# Reading a Binder Interface Swap by Swap: A Minibinder on a Thioredoxin Family Protein

The target is a thioredoxin family protein from a Gammaproteobacteria bacterium, and the sequence shown may be one domain of it. The binder is a minibinder of 86 residues. Every structure and every outcome here is a computed prediction; none comes from a laboratory measurement.

Target sequence: MSRCAPPAGSDAPEVEVLIIGRGEAAERLKKRLNCAAGALGLRLTLEHLRDDVRAAELGARRGPLVLLNGIPIADGAEPVETIQARLHLAHEGEES

Starting binder sequence: SERELILVLLRKLARAIKSPRLRALVEKMIREVEEEGKKFSPLSVKNSILAFVPFHPEGGMSQEERRKEVMRIFREALREARAEVQ

The two are predicted to dock like this:
Amino acid sequence: MSRCAPPAGSDAPEVEVLIIGRGEAAERLKKRLNCAAGALGLRLTLEHLRDDVRAAELGARRGPLVLLNGIPIADGAEPVETIQARLHLAHEGEES
Amino acid sequence: SERELILVLLRKLARAIKSPRLRALVEKMIREVEEEGKKFSPLSVKNSILAFVPFHPEGGMSQEERRKEVMRIFREALREARAEVQ
Repeated sequence: MSRCAPPAGSDAPEVEVLIIGRGEAAERLKKRLNCAAGALGLRLTLEHLRDDVRAAELGARRGPLVLLNGIPIADGAEPVETIQARLHLAHEGEES
Repeated sequence: SERELILVLLRKLARAIKSPRLRALVEKMIREVEEEGKKFSPLSVKNSILAFVPFHPEGGMSQEERRKEVMRIFREALREARAEVQ
């Protein structure tokens, strides 16, 4: 049983996200985000910000955070399915 | 170069953003690049500015309206900066 779809190909729609935070929690969030993007057929471009001062300014005070166009779509507590739904909605907003 | 693109982008944003607090953030980012050698991408610039809209509402606009305005300004500034640096 597959719990993650494979990564989308190079011709798939691109979504750009900023992941903020450090440590194992941020790495786990990154994995879930990649999994969610794959399920949606999206090519994920990911930038990882590890600077603590900048992270706090962007709202990542209690753990990691993922932003799409300034909108927090994941904070490390959510299951992949929830992240997938939020990513889908945020991506549709970006495309308009 | 990436640094040149980012500085042109930030300067265009500083001129176009009407909110004094968001403009001050952009001006701080310019100093971070020039004085501290901090590296930004267009993605991190976009998210840095847009994430701060809810914390600095000004001008009688709703947060949603402010976000749309900032997004429009960002997209235009980036397009212009890419054209200028090319």

## The site

The binder's second and third helices supply most of the starting contacts. On helix 2, Lys28 pairs with the target's Glu57 but lies near its like-charged Arg54, while Glu32 forms a salt bridge with that arginine. In the loop that follows, Lys38 pairs with the target's Asp51, also close to Arg54, and Ser41 hydrogen-bonds to Glu47.

Helix 3 lies over strand residues Glu16, Val17 and Leu18 and the loop residues Asn69 and Gly70. Its contacts come from Leu43, Lys46, Asn47 and Leu50. From helix 4, Arg67 and Met71 also reach Asn69, and Arg67 touches Ile71.

Each candidate below carries one swap and is compared with the incumbent, the best design so far.

## Asn47 to Gln

The first candidate changes Asn47, on helix 3. Its side chain lies against the target's Leu18 and Leu67 and hydrogen-bonds to the backbone of Asn69 and Gly70. Gln keeps the amide group but is longer.

The modelled interface deteriorates, and the incumbent stays. The model gives no reliable placement for Gln47, so its contacts cannot be read. The extra length probably suits this spot poorly.

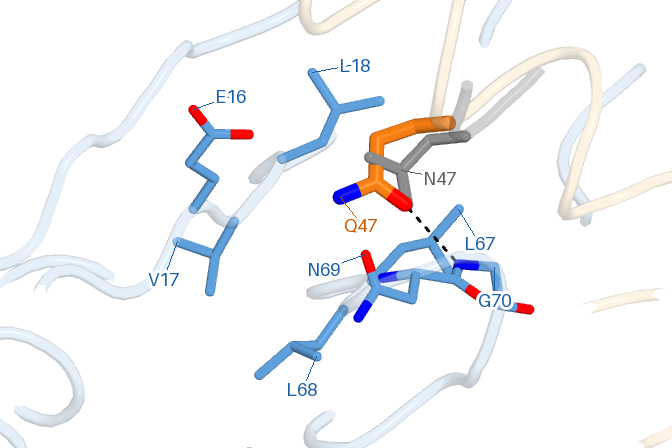
Asn47 to Gln, with the old side chain in gray, the new one in orange and the target's Glu16, Val17, Leu18, Leu67, Leu68, Asn69 and Gly70 in blue. Here and below, any dashes link polar atoms that lie close in one sampled model; the text counts only contacts that most of the models share.

## Ala51 to Asp

Ala51, one helical turn further along helix 3, only grazes the target's Leu58, Leu67 and Gly70. The swap puts a negative charge there.

This candidate's modelled interface is worse than the incumbent's, which is kept. Asp51 has no trustworthy pose. A likely reason is that a charged group is a poor neighbour for two leucines.

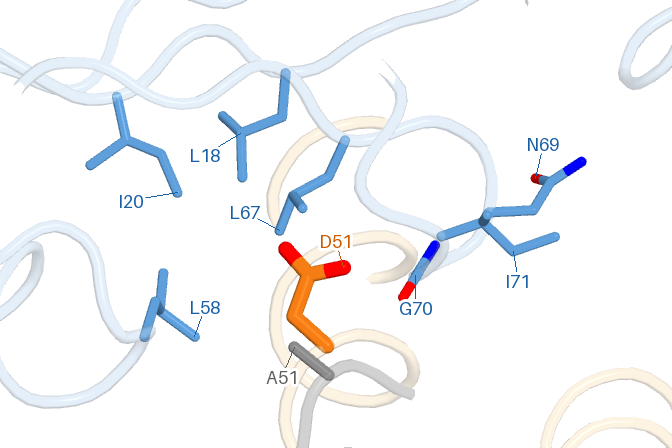
Ala51 to Asp, shown with the target's Leu18, Ile20, Leu58, Leu67, Asn69, Gly70 and Ile71.

## Glu32 to Ser

On helix 2, Glu32 forms a salt bridge with the target's Arg54. Ser is smaller and uncharged.

The modelled interface deteriorates, so Glu32 remains. Although the new pose is uncertain, Ser cannot form a salt bridge, and losing that charge pairing plausibly accounts for the result.

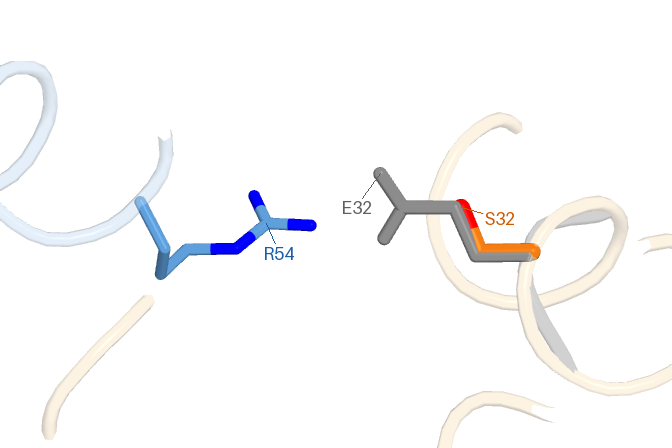
Glu32 to Ser, laid onto the earlier design's pose, with the target's Arg54.

## Asn47 to His

Back at position 47, the incumbent's Asn touches the target's Leu18 and Leu67 and hydrogen-bonds to the backbone of Asn69 and Gly70. His can also hydrogen-bond, but through a bulkier ring.

Again the modelled interface gets worse, and the swap is dropped. No dependable contacts are available for His47. Hydrogen-bonding ability alone is apparently not enough here; the ring's size may be the problem.

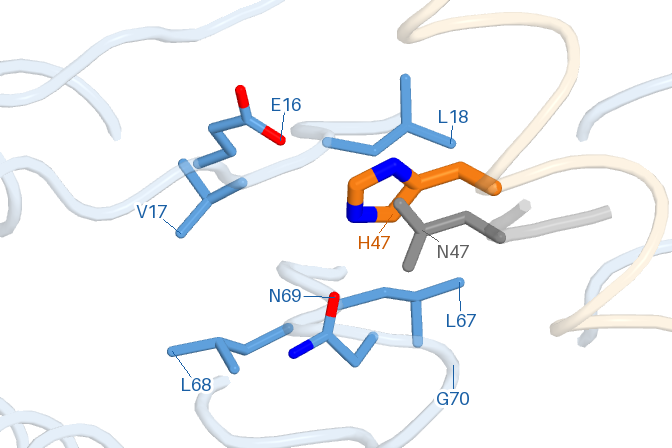
Asn47 to His, with the target's Glu16, Val17, Leu18, Leu67, Leu68, Asn69 and Gly70.

## Leu50 to Met

Leu50 sits on helix 3 and packs against the target's Asn69. Met is also hydrophobic, but more flexible.

The candidate falls behind the incumbent as its modelled interface deteriorates. Met50 is not placed with confidence, and the contacts do not explain why so mild a change should cost anything.

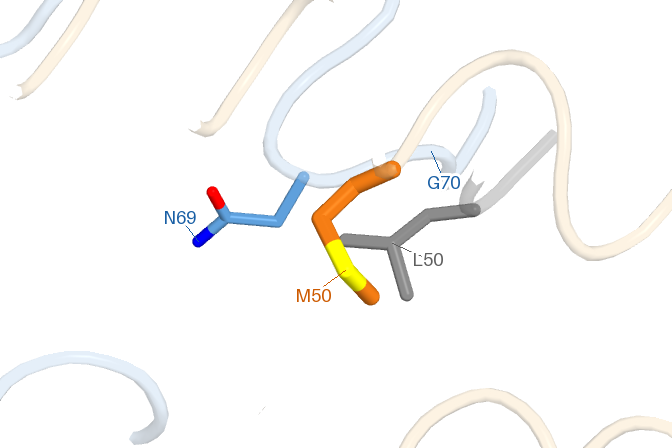
Leu50 to Met, with the target's Asn69 and Gly70.

## Leu43 to Phe

Near the start of helix 3, Leu43 rests on the target's Glu16 and Val17. Phe keeps the hydrophobic character and adds an aromatic ring.

For this candidate the modelled interface deteriorates, and Leu43 is retained. The position of Phe43 is unclear. Its added bulk may not fit the space that Leu occupies.

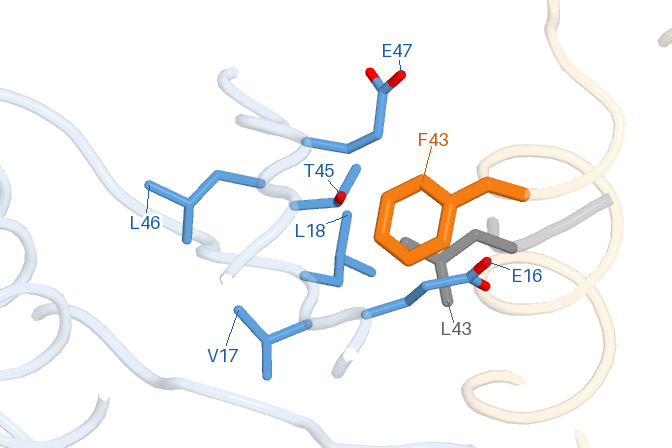
Leu43 to Phe, with the target's Glu16, Val17, Leu18, Thr45, Leu46 and Glu47.

## Asn47 to Thr

The incumbent's Asn47 combines packing on the target's Leu18 and Leu67 with hydrogen bonds to the backbone of Asn69 and Gly70. Thr is polar too, but it carries a hydroxyl in place of the amide.

The modelled interface is worse with Thr, so Asn stays. Thr47 has no clear pose to inspect. The loss of the amide is a reasonable suspect.

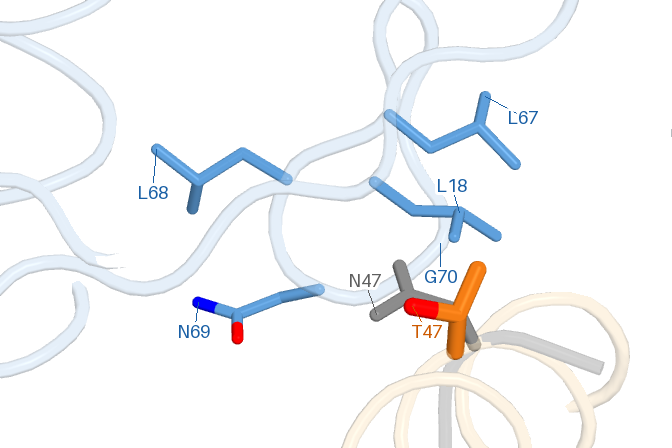
Asn47 to Thr, with the target's Leu18, Leu67, Leu68, Asn69 and Gly70.

## Ser48 to Asn

Ser48 is the neighbour of Asn47 on helix 3, yet it makes only marginal contact with the target's Leu58. Asn is larger and still polar.

The modelled interface deteriorates, and the incumbent carries on unchanged. With Asn48 poorly resolved, the cause stays open; a bulkier polar group beside a leucine may be unwelcome.

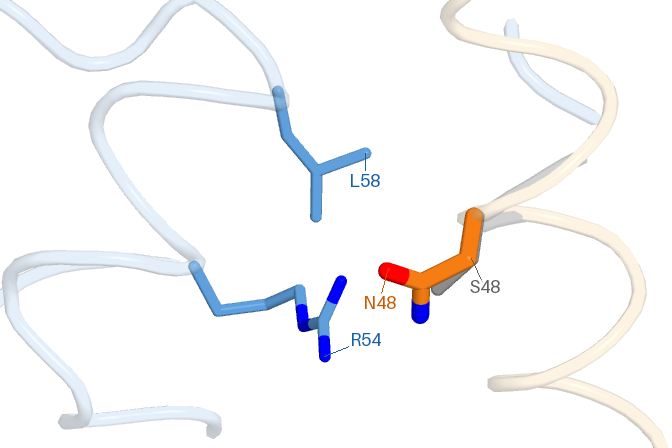
Ser48 to Asn, laid onto the earlier design's pose, with the target's Arg54 and Leu58.

## Leu50 to His

Here Leu50, which packs on the target's Asn69, gives way to a more polar ring.

The outcome is a poorer modelled interface, and Leu50 is kept. The prediction does not fix where His50 goes. Asn69 is itself polar, so a simple polarity match does not appear to be what counts.

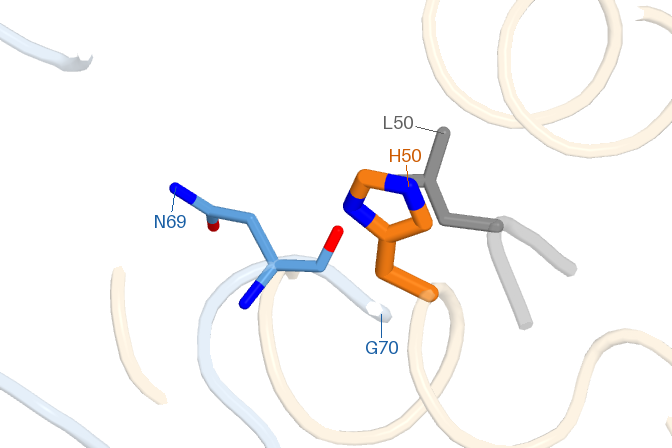
Leu50 to His, with the target's Asn69 and Gly70.

## Glu32 to Met

This swap replaces Glu32, the salt-bridge partner of the target's Arg54, with a side chain of roughly similar length but no charge.

Once more the modelled interface deteriorates, leaving the incumbent in place. Met32 lacks a confident position, but it cannot replace the salt bridge. Length without charge seems insufficient.

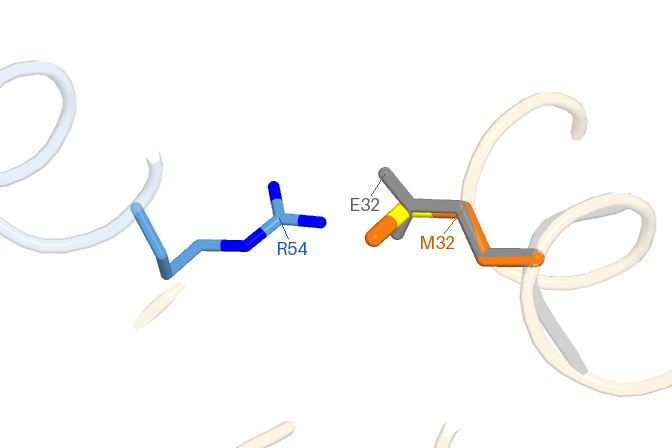
Glu32 to Met, laid onto the earlier design's pose, with the target's Arg54.

## Leu43 to Arg

Leu43 packs on the target's Glu16 and Val17. Arg could in principle pair with the glutamate, at the price of placing a long, charged chain beside the valine.

The modelled interface deteriorates, and the swap is not carried forward. No reliable pose shows whether Arg43 reaches Glu16. Any gain from opposite charge probably fails to repay the lost hydrophobic fit.

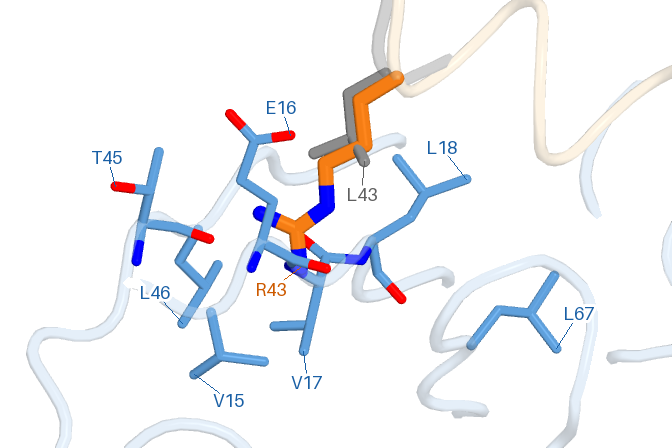
Leu43 to Arg, laid onto the earlier design's pose, with the target's Val15, Glu16, Val17, Leu18, Thr45, Leu46 and Leu67.

## Glu32 to Leu

Glu32 again starts out paired with the target's Arg54. Leu removes the charge and offers a branched hydrophobic chain.

This candidate also has a worse modelled interface than the incumbent, so Glu32 stays. Leu32 is not confidently placed. The likely cost is an arginine left without its acidic partner.

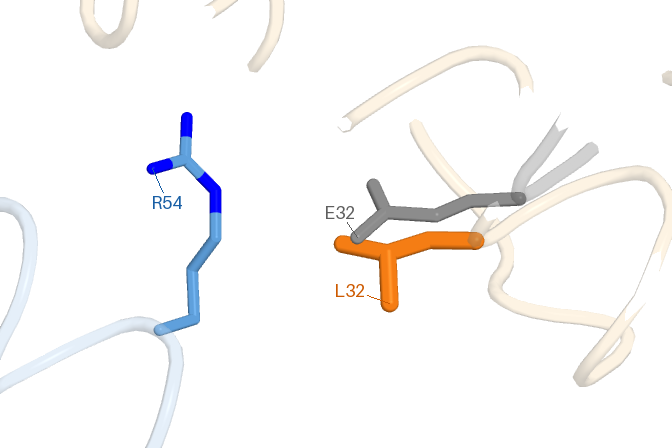
Glu32 to Leu, with the target's Arg54.

## Leu50 to Tyr

Tyr brings a large aromatic ring and a hydroxyl to position 50, where Leu packs on the target's Asn69.

The modelled interface deteriorates, and Leu50 holds its place. Tyr50's contacts cannot be read with any confidence. Size or the added hydroxyl could be to blame, and this swap does not separate them.

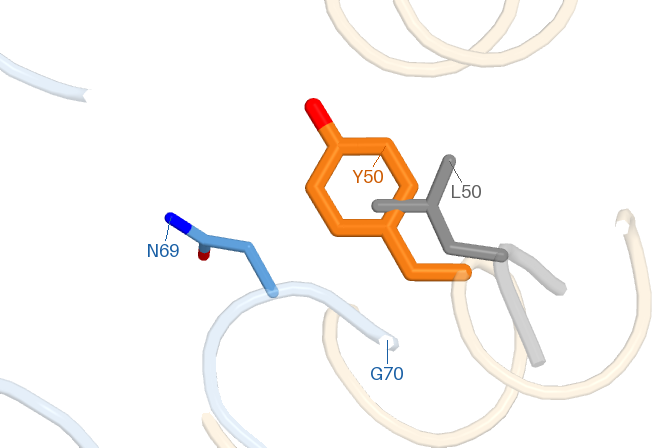
Leu50 to Tyr, with the target's Asn69 and Gly70.

## Glu32 to Asp

Asp keeps the negative charge that Glu32 uses against the target's Arg54, but on a shorter side chain.

Even so, the modelled interface gets worse, and the incumbent is unchanged. The pose of Asp32 is unsettled. Reach probably matters here as well as charge.

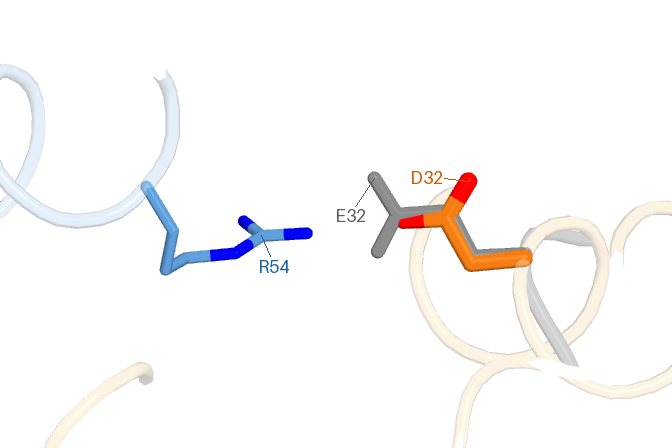
Glu32 to Asp, laid onto the earlier design's pose, with the target's Arg54.

## Pro54 to Tyr

Pro54, further along helix 3, has no steady contact with the target. Tyr replaces it with a much larger aromatic side chain.

The modelled interface improves greatly, and this candidate becomes the incumbent. Tyr54 packs on the target's Leu65, Leu67 and Pro72, probably because its broad ring suits a hydrophobic patch.

Other contacts shift too. Leu25 now packs on Leu58, and Phe55 on Ile20. Asn47 exchanges its hydrogen bonds to the backbone of Asn69 and Gly70 for one to Glu47, while Ser41 loses its own bond to Glu47.

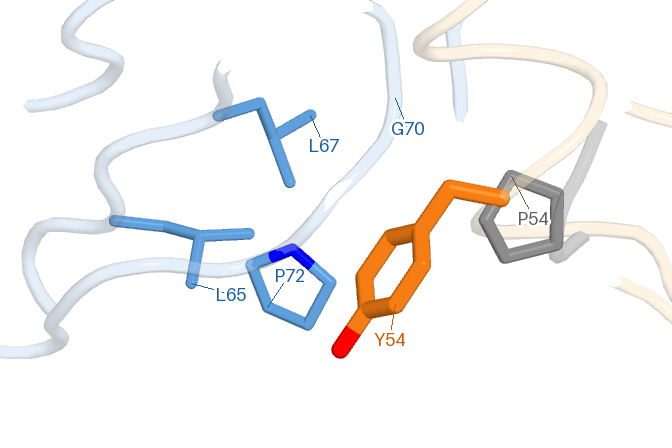
Pro54 to Tyr, with the old binder laid onto the new pose and the target's Leu65, Leu67, Gly70 and Pro72.

## Leu50 to Lys

With Tyr54 in place, Leu50 still packs on the target's Asn69. Lys is longer and positively charged.

The modelled interface deteriorates sharply, and the Tyr54 design remains the incumbent. Lys50 does pack on Asn69 and hydrogen-bonds to it, and Lys28 gains packing on Glu57. However, Lys46 loses its hydrogen bond to Asn69, and Tyr54 loses its packing on Leu65 and Leu67. The new polar contact probably does not make up for that lost hydrophobic packing.

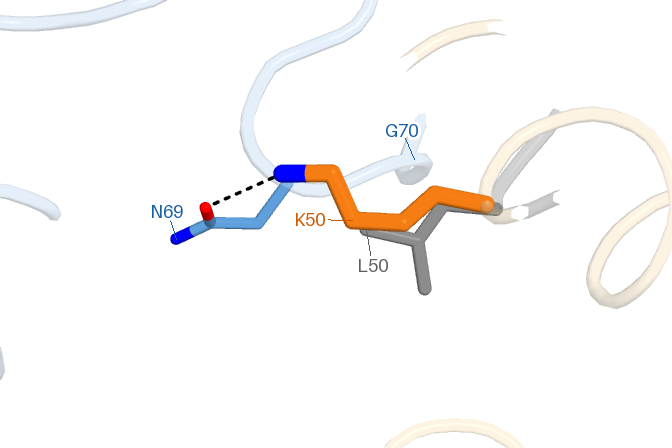
Leu50 to Lys, with the target's Asn69 and Gly70.

## Leu50 to Phe

The same leucine, packed on the target's Asn69, is now exchanged for an aromatic residue without a hydroxyl or a charge.

The modelled interface improves, and the candidate replaces the incumbent. Phe50 still packs on Asn69. Elsewhere, Phe40 gains packing on Arg54 and Tyr54 on Gly70, while Arg67 loses both its hydrogen bond to the backbone of Asn69 and its salt bridge with Glu94. With gains and losses mixed, the contacts only hint at a reason: a larger hydrophobic surface may help.

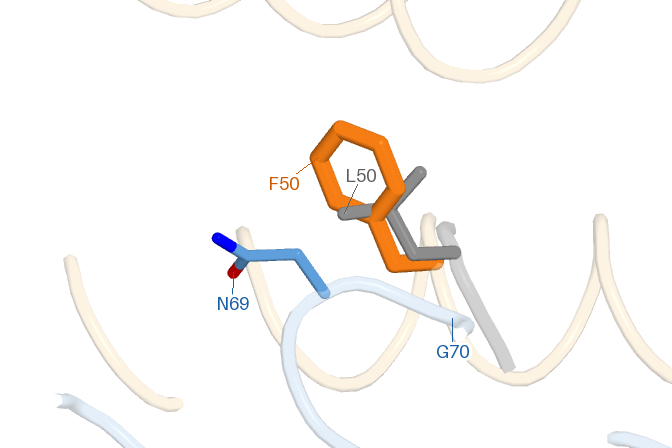
Leu50 to Phe, with the target's Asn69 and Gly70.

## The best design

The overall best is the starting binder with two swaps, Pro54 to Tyr and Leu50 to Phe. Its modelled interface is far better than the starting one, and its pose is predicted with confidence.

Final binder sequence: SERELILVLLRKLARAIKSPRLRALVEKMIREVEEEGKKFSPLSVKNSIFAFVYFHPEGGMSQEERRKEVMRIFREALREARAEVQ

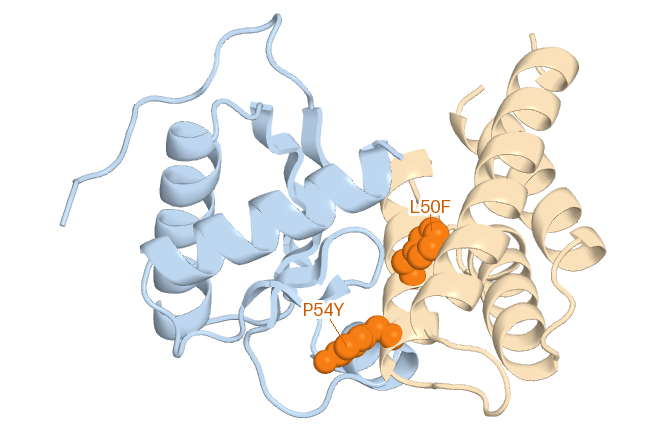
The whole final complex, with the target in pale blue, the binder in pale orange and the side chains that differ from the start as orange spheres.

## What this target wants from a binder

The predictions favor a hydrophobic core on helix 3, framed by charges. At position 54, a large aromatic residue serves the target's Leu65, Leu67, Gly70 and Pro72 well, though Tyr is the only replacement tried. Phe55 adds contacts with Ile20, Leu58, Gly59, Ala60 and Leu65, but was never varied.

Position 50 favors Phe once Tyr54 is present. Lys is strongly disfavored in that setting. Met, His and Tyr also do worse than Leu, but they were tried only alongside Pro54, so their comparison with Phe is indirect.

Position 43 favors Leu over a bulkier ring or a charged chain. Position 47 favors Asn: Gln, His and Thr all do worse, even though its hydrogen-bond partners change along the way. Beside Leu58, keep Ala51 and Ser48 small; Asp and Asn, respectively, are disfavored there.

On helix 2, position 32 calls for both negative charge and the reach of Glu to meet Arg54, since Ser, Met, Leu and Asp all fall short. Lys28 and Lys46 form predicted salt bridges with Glu57 and Glu16, which makes them sensible to keep, though neither was tested. Lys38 sits near the like-charged Arg54, a possible weakness that also remains untested.

Above all, avoid trading hydrophobic packing around Tyr54 for a single new polar contact.